Minibinder mutations against an ArsR/SmtB family transcription factor

The target was a metalloregulator ArsR/SmtB family transcription factor from the Rhizobium/Agrobacterium group.

Target sequence: MPDLFSLKARLLSNLSNEVRLRLLYMILDKEVSVGDIAQCLGIRQSALSQHLARLRGDRLVSTRKVAQTVYYRCDNLGVRRLLETVGEIYETRAAAEAA

Starting binder sequence: PSEKEKKFIAMAFWQKFIAENFDEDEDEEEDDDELIERAFRKYGKFLKKNYGLSDKEIRKYFKEGMENGAQYAPEIDEYYDDIVEAYKAQ

Co-folded model of the target and the binder:
């Protein structure tokens, strides 16, 4: 059985890459097509495909196909909570610096 | 397995390889052909033995997974848990 620290480390490792971090914020609790993700991130679709393959393999994202378009969504509660916490850290920092 | 099944099984193994081996900090240092060959070295024998794919089919479908895997995710996902368990059981 996987050790809990190994699972925690793997989750954080998925979040430690700037491309994947931007990707996960973009699709958190909403669906975005593969093409739109690539365009917004400014990367080639093949490069996006490798990042998405990692996230799918670790079951952090889900997909839905509508006609010929595949949409990605992150509805993982742990990822949502982590991203919200990270966001709050930088919001608190920005507010403190403005004051 | 049908040609469609071979395609998505191989693409599922490509997804498994990337999830386990893709180093995003070095993603610009290895060309696509070298990455495909690494995946082939790891899974090629298993795919030939257990699913009847040829060397040419495996490389073709790994390349398809690399280029288009994101668009085939629902189809790949139908096989993913099964191939993970099959590989683990060997």
């Amino acid at each position: 059985m996987p050790d809990l620290f190994s699972l925690k480390a793997r989750l954080l490792s998925n979040l430690s890459n700037e491309v994947r971090l931007r990707l996960l914020y973009m699709i958190l609790d909403k669906e975005v097509s593969v093409g739109d993700i690539a365009q917004c991130l400014g990367i080639r679709q093949s490069a996006l495909s490798q990042h998405l393959a990692r996230l799918r393999g670790d079951r952090l994202v889900s997909t839905r196909k509508v006609a010929q378009t595949v949409y990605y969504r992150c509805d993982n509660l742990g990822v949502r909570r982590l991203l919200e916490t990270v966001g709050e850290i930088y919001e608190t920092r920005a507010a403190a610096e403005a004051a | 397995p049908s040609e469609k099944e071979k395609k998505f099984i191989a693409m599922a193994f490509w997804q498994k390889f990337i999830a386990e081996n893709f180093d995003e900090d070095e993603d610009e240092e290895e060309d696509d052909d070298e990455l495909i060959e690494r995946a082939f070295r790891k899974y090629g024998k298993f795919l030939k033995k257990n699913y009847g794919l040829s060397d040419k089919e495996i490389r073709k479908y790994f390349k398809e997974g690399m280029e288009n895997g994101a668009q085939y995710a629902p189809e790949i996902d139908e096989y993913y848990d099964d191939i993970v368990e099959a590989y683990k059981a060997q």

Every structure and binding outcome here was predicted by computation, and nothing was measured.

1. The M66S/Y80Q mutant was predicted to bind about as strongly as the starting design, which remained the template. In binder helix 4, M66 had made a backbone hydrogen bond to target S49, which S66 only grazed, and Q80 lost the tyrosine's faint contact with target G57 and R59. Binder E24 and D81 lost their salt bridges, while binder F22 gained packing on target S13, N14 and R54, which may have compensated.

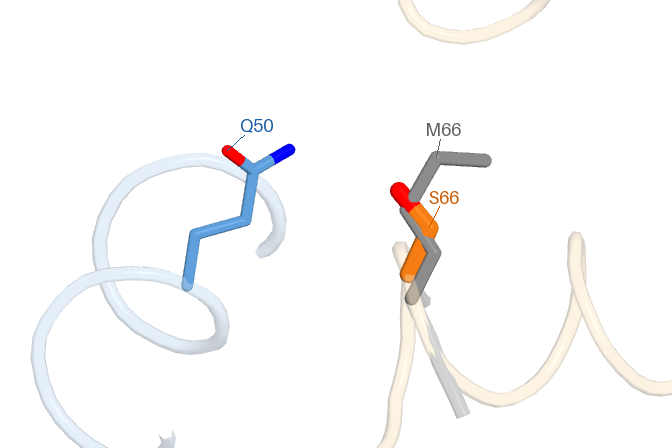
M66S beside target Q50, with the old side chain in gray, the new one in orange and the target in blue. Dashes in these pictures mark polar contacts in a single prediction; the discussion ignores those that don't recur across predictions.

2. A70L made the binder neither tighter nor looser than the template in the prediction. A70, in helix 4, had rested against target V34, S49 and Y72, with backbone hydrogen bonds to S49 and Y72. Leucine extended the packing to target L48 and L52 but lost those bonds, possibly an even trade.

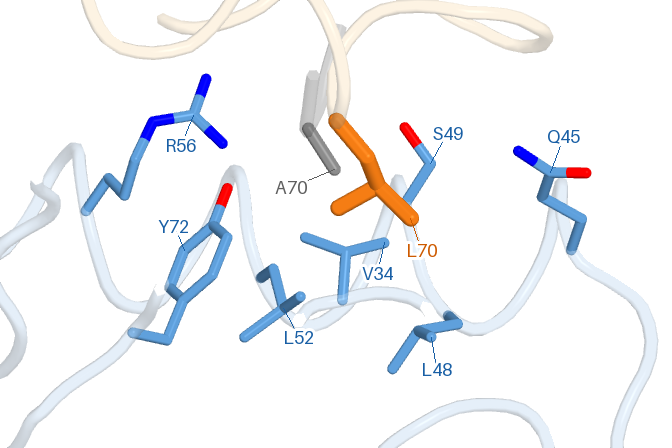
A70L among target V34, Q45, L48, S49, L52, R56 and Y72.

3. The short version for E75R: no predicted change in binding. Reversing this charge in helix 4 removed the salt bridge to target K65, and binder P74 also left that lysine. New contacts elsewhere, including binder Q15 on target G57 and binder I18 on target R54, may have offset the loss.

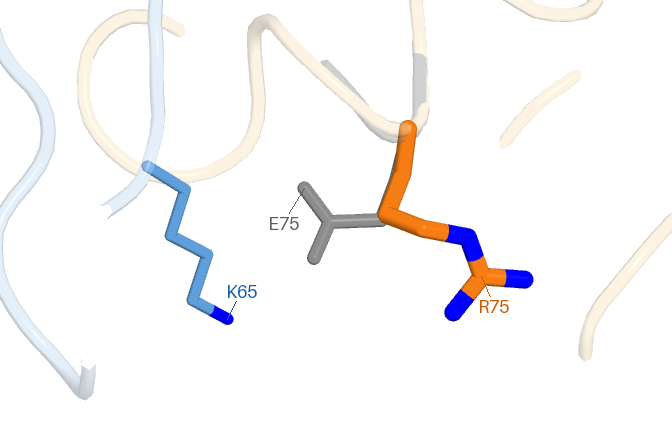
E75R beside target K65.

4. The D81E mutant was modelled as binding about as strongly as the template. The longer acidic side chain kept the salt bridge from helix 4 to target R59, suggesting that the flexible arginine could accommodate either length.

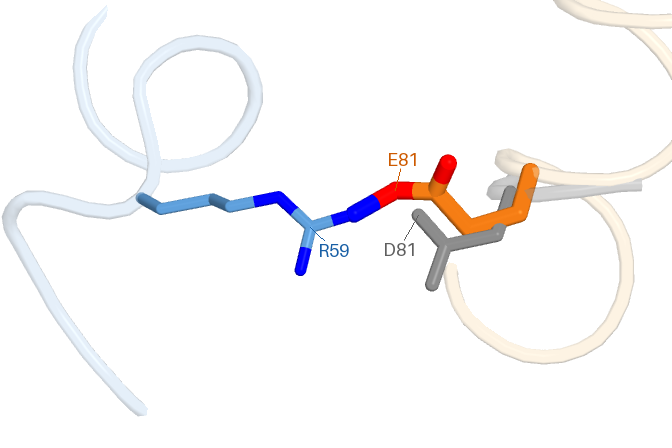
D81E beside target R59.

5. E75Q left predicted binding neither tighter nor looser. The neutral glutamine only brushed target K65, and both the salt bridge and the packing of binder P74 on K65 disappeared. Together with E75R, this suggested that the charge pair was dispensable.

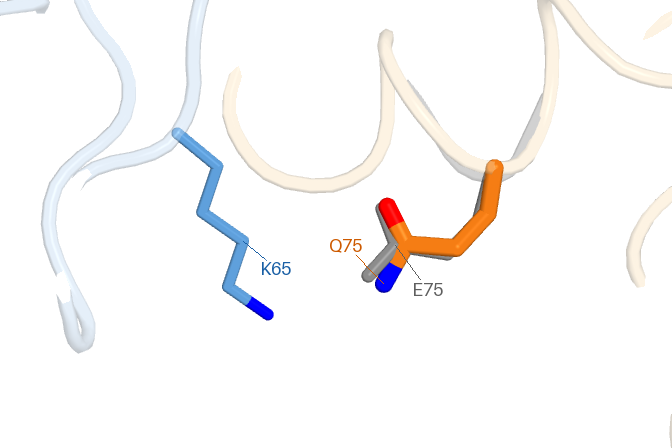
E75Q beside target K65.

6. For I18S/E67A, the prediction was essentially no change. In helix 1, serine kept the isoleucine's contact with target A53 but no longer reached target Q50. Position 67, in helix 4, only skimmed the target around S46 before and after, and binder Q15 gained packing on target G57. Neither mutation was kept.

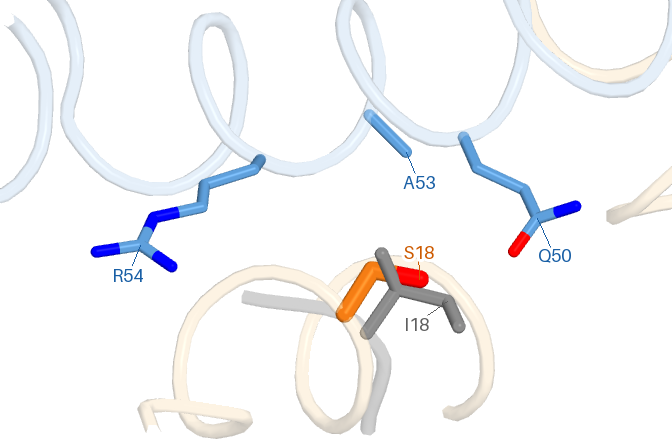
I18S beside target Q50, A53 and R54.

7. The A73D/D77T mutant was predicted to bind less strongly than the template. In helix 4, A73 had sat against target R56 and T63, while D77 had lightly touched R56. The mutant could not be placed on the target with confidence, so its contacts were unknown. A larger, charged residue may have fitted poorly at position 73, but the effects of the two mutations could not be separated.

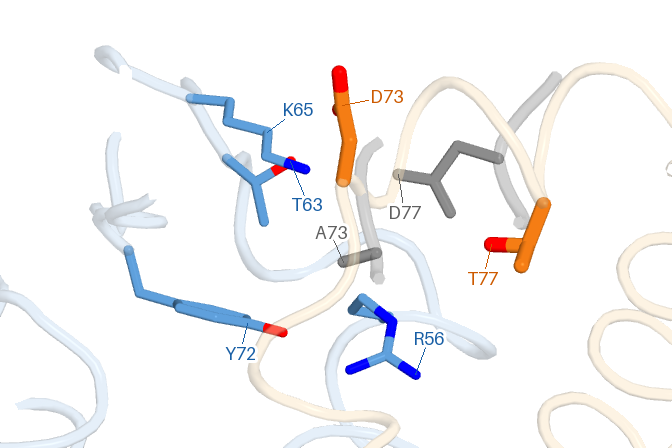
A73D/D77T laid onto the template's pose, with target R56, T63, K65 and Y72.

8. E67A alone was computed to make the binder neither tighter nor looser. The glutamate had made only glancing contact with target S46, whereas A67 formed backbone hydrogen bonds to target Q45 and S49. These brought no evident benefit, and the acidic side chain appeared to matter little.

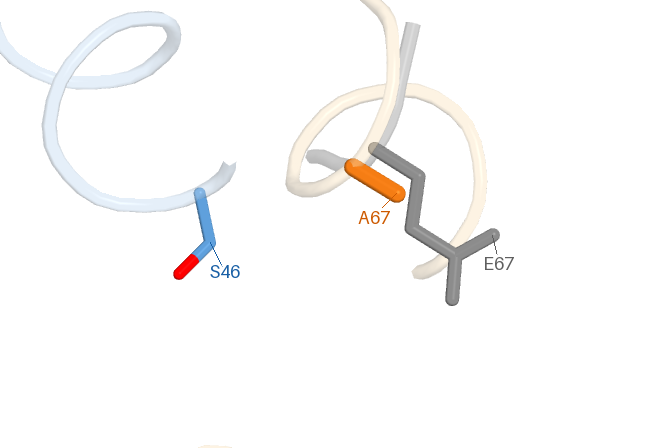
E67A beside target S46.

9. The short version for E24Q/A73V: worse predicted binding. E24, in helix 2, had formed salt bridges with target R20 and R54, and A73 had packed against target R56 and T63. No reliable pose emerged for the mutant. Losing the charge, adding a branched side chain at a close contact, or both could have been responsible.

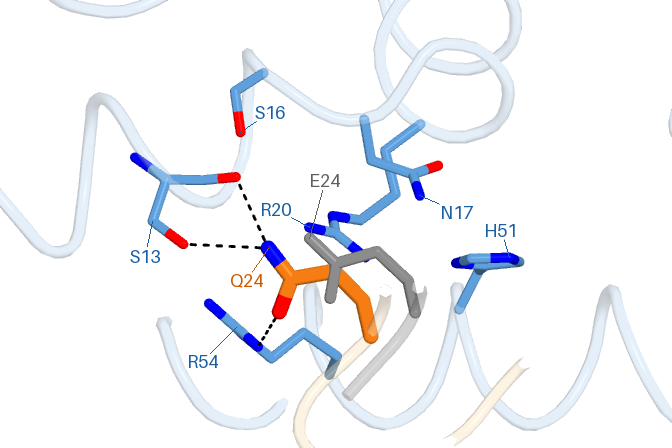
E24Q with target S13, S16, N17, R20, H51 and R54.

10. The F22Q mutant was predicted to bind more strongly and became the new template. This loop phenylalanine had lain against target Q50 and made a backbone hydrogen bond to target R54, whereas glutamine hardly reached R54. The gains came elsewhere: binder Q15 packed against target G57, binder I18 met target R54, and binder Y80 hydrogen-bonded to the G57 backbone. Removing the ring may have let these residues settle closer.

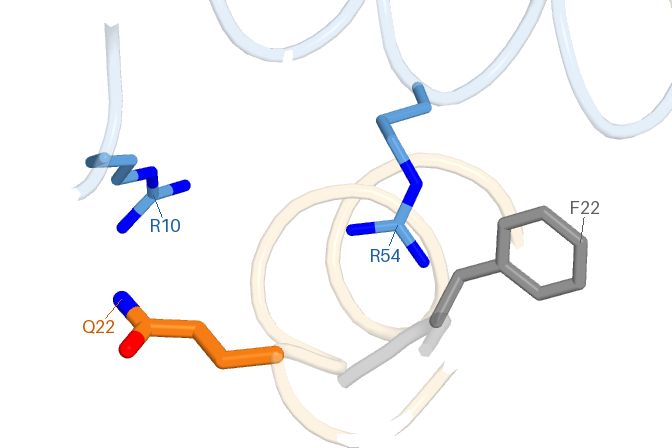
F22Q with target R10 and R54, the old binder laid onto the new pose.

11. M66H/G69Q was predicted to make the binder far looser than the template. Both helix 4 positions gave up backbone hydrogen bonds to target S49. H66 instead touched target S46 and hydrogen-bonded to Q50, while Q69 packed on target A53 and hydrogen-bonded to R56. New salt bridges formed elsewhere, but binder Q15 lost its packing on target R56 and G57, and binder Y80 lost its bond to G57. A side chain in place of glycine may have disturbed the helix's close approach, though G69Q was not tested alone.

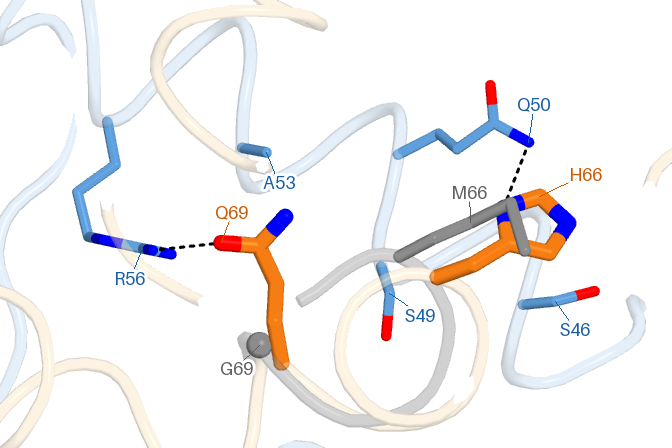
M66H/G69Q with target S46, S49, Q50, A53 and R56.

12. For A70P, the prediction was much worse binding. Alanine had packed against target V34, S49 and Y72 and made backbone hydrogen bonds there, and the mutant had no trustworthy pose. Since leucine had been tolerated, size was an unlikely cause. Proline lacks an amide hydrogen and probably distorted helix 4.

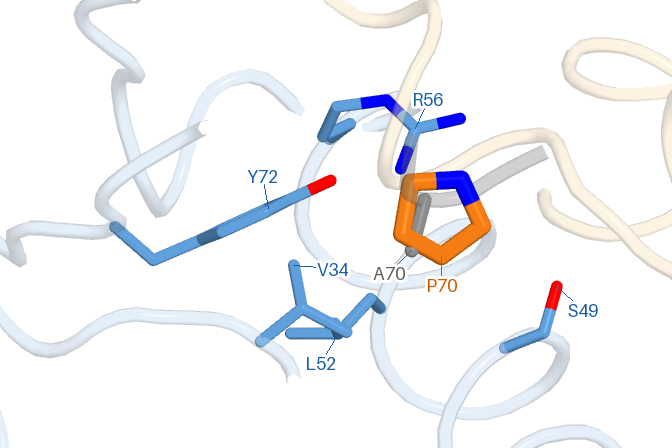
A70P with target V34, S49, L52, R56 and Y72.

13. The Q15M/A19N mutant was modelled as binding more strongly than the template, and both helix 1 mutations were carried forward. M15 kept the packing on target R56, without glutamine's hydrogen bond or its contacts with target A53 and G57. N19 kept the backbone hydrogen bond to target R10 but no longer lay against G57. Although some other contacts lapsed, binder D77 gained packing and a salt bridge with R56, a possible source of the improvement. Neither mutation could be credited alone.

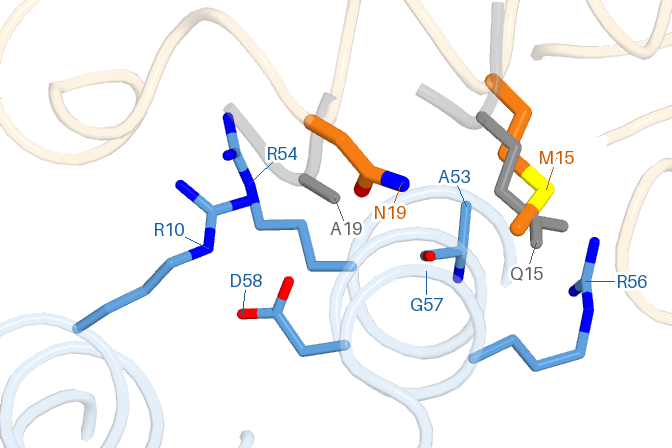
Q15M/A19N with target R10, A53, R54, R56, G57 and D58.

14. N19V made the binder tighter in the prediction and entered the template. The backbone hydrogen bond to target R10 was present before and after, so the contacts did not explain the gain.

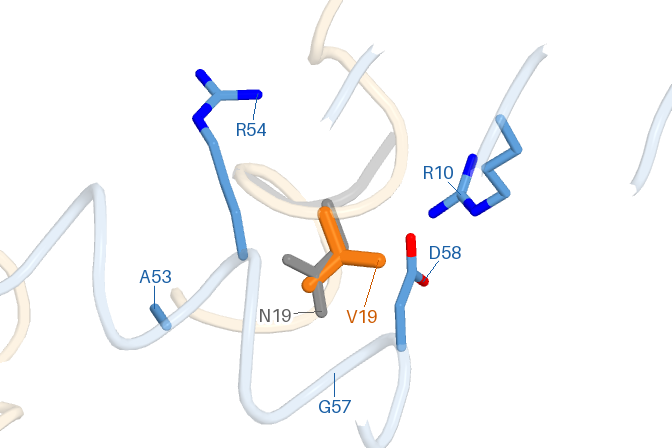
N19V with target R10, A53, R54, G57 and D58.

15. The short version for A73G: no expected change in binding, so alanine stayed. Without the methyl group, packing on target R56 faded to a light touch on R56 and Y72. Binder P74 shifted from target K65 to T63, and binder D77 stopped packing against R56. The methyl group appeared to be optional.

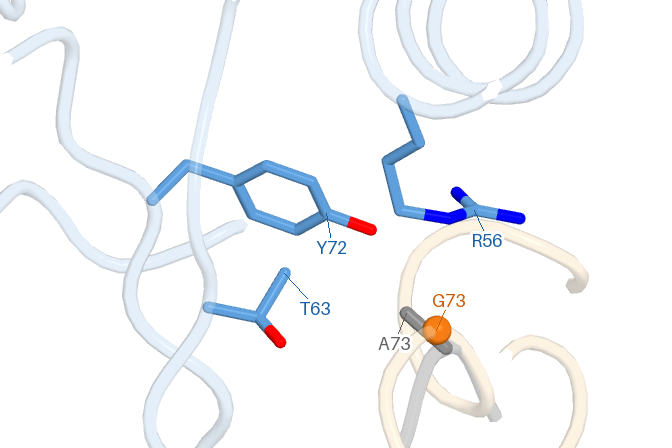
A73G with target R56, T63 and Y72.

16. The I18A mutant was predicted to bind less strongly than the template. Alanine kept the backbone hydrogen bond to target R54 but lost the packing against target Q50 and R54, and a new salt bridge from binder E26 to target R20 apparently did not make up for it. Serine had been tolerated here alongside E67A, so isoleucine's bulk may have mattered only in the later templates, where it reached R54.

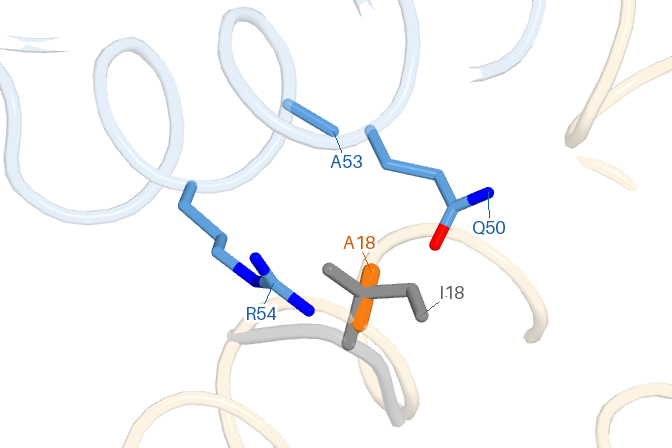
I18A with target Q50, A53 and R54.

17. E29D left the binder neither tighter nor looser in the model. Neither acid made lasting contact with the target from this helix 2 position, which fitted the neutral result.

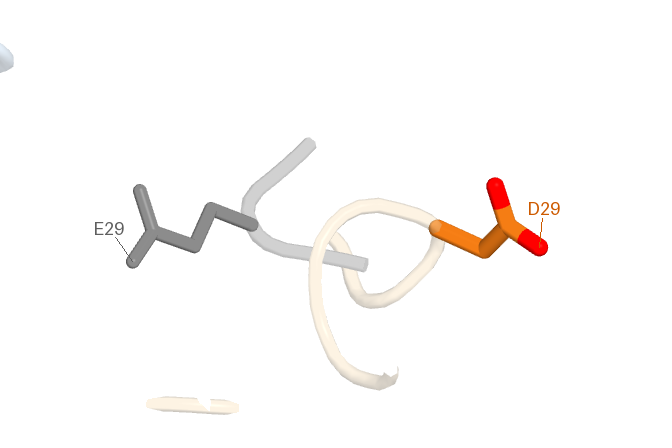
E29D, the old binder laid onto the new pose, with no target residue close enough to draw.

18. For A73V alone, the prediction was far worse binding. Valine touched target T63, V70 and Y72 as well as alanine's partner R56, and binder Q71 gained a backbone hydrogen bond to target K65. However, binder P74 came off target V70, and binder D77 lost its packing on R56. With glycine tolerated, the likeliest reading was that the branched side chain crowded this spot and displaced its neighbours.

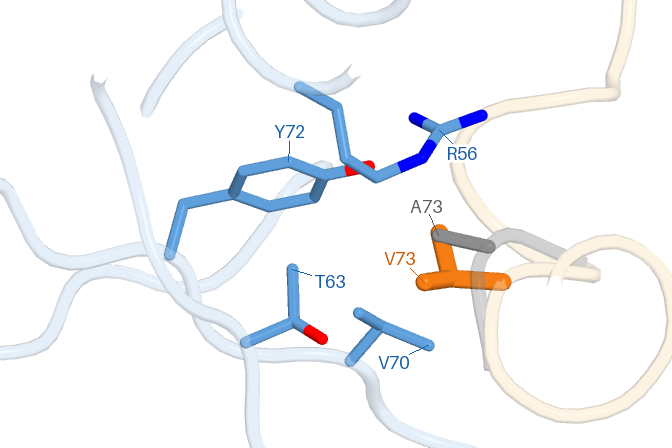
A73V with target R56, T63, V70 and Y72.

19. The D27I/M66Y mutant was computed to bind more strongly than the template and replaced it. M66 had by then only skimmed target S46, S49 and Q50, whereas Y66 packed against S46 and made a backbone hydrogen bond to Q50. In helix 2, position 27 went from no stable contact to grazing target R54. Binder W14 and Q71 gained hydrogen bonds to target Q50 and Q45, respectively. The contacts changed more at the tyrosine, but neither mutation was tested alone.

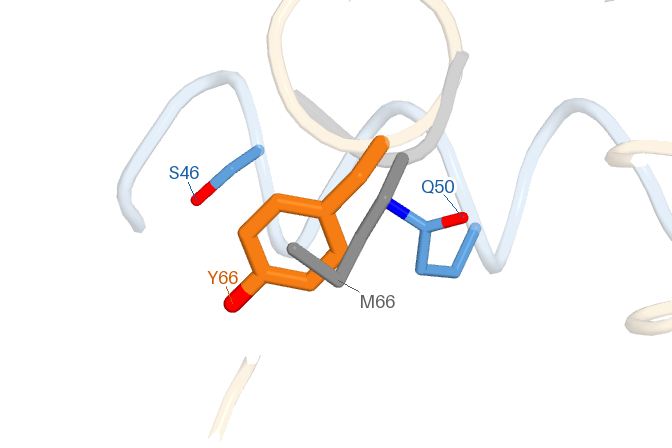
M66Y with target S46 and Q50.

The best design overall carried Q15M/A19V/F22Q/D27I/M66Y. It was predicted to bind far more strongly than the starting design, and its interface was modelled with confidence.

Final binder sequence: PSEKEKKFIAMAFWMKFIVENQDEDEIEEEDDDELIERAFRKYGKFLKKNYGLSDKEIRKYFKEGYENGAQYAPEIDEYYDDIVEAYKAQ

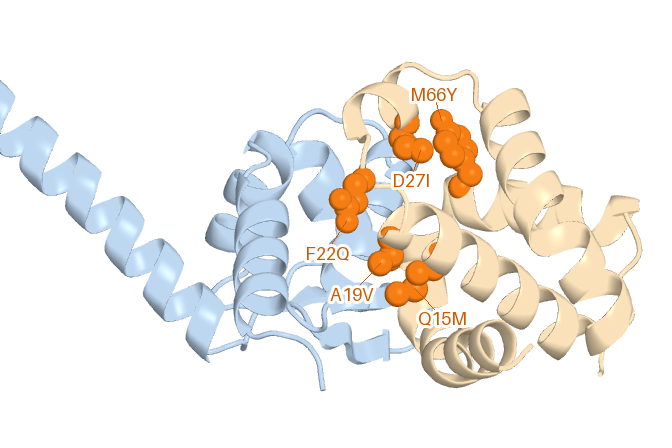
The final complex, with the target in pale blue, the binder in pale orange and the side chains that differ from the start as orange spheres.

The predictions favored a binder whose helix 4 lay close against the target. Binder A70 sat on target V34, S49, L52 and Y72, binder A73 on target R56, and binder P74 on target K65 and V70. Position 70 accepted alanine or leucine, while position 73 did best with alanine or glycine. Nearby, binder Q71 hydrogen-bonded to target Q45, and tyrosine at 66, favored together with isoleucine at 27, covered target S46.

Around helix 1, the predictions favored nonpolar side chains: methionine at 15 against target R56 (introduced in a double mutant), isoleucine at 18 against target Q50 and R54, and valine at 19. Glutamine was preferred to phenylalanine at loop position 22. Acidic binder residues met the target's basic ones, with E24 on R20 and R54, D77 on R56, D81 on R59 and E75 on K65. Either acid served at 81, and the charge at 75 was dispensable. Mutants that removed the charge at 24 or 77 fared worse, though each also altered position 73.

The changes the predictions most clearly disfavored were proline at 70, valine at 73, the M66H/G69Q pair and, once I18 had reached target R54, trimming it to alanine.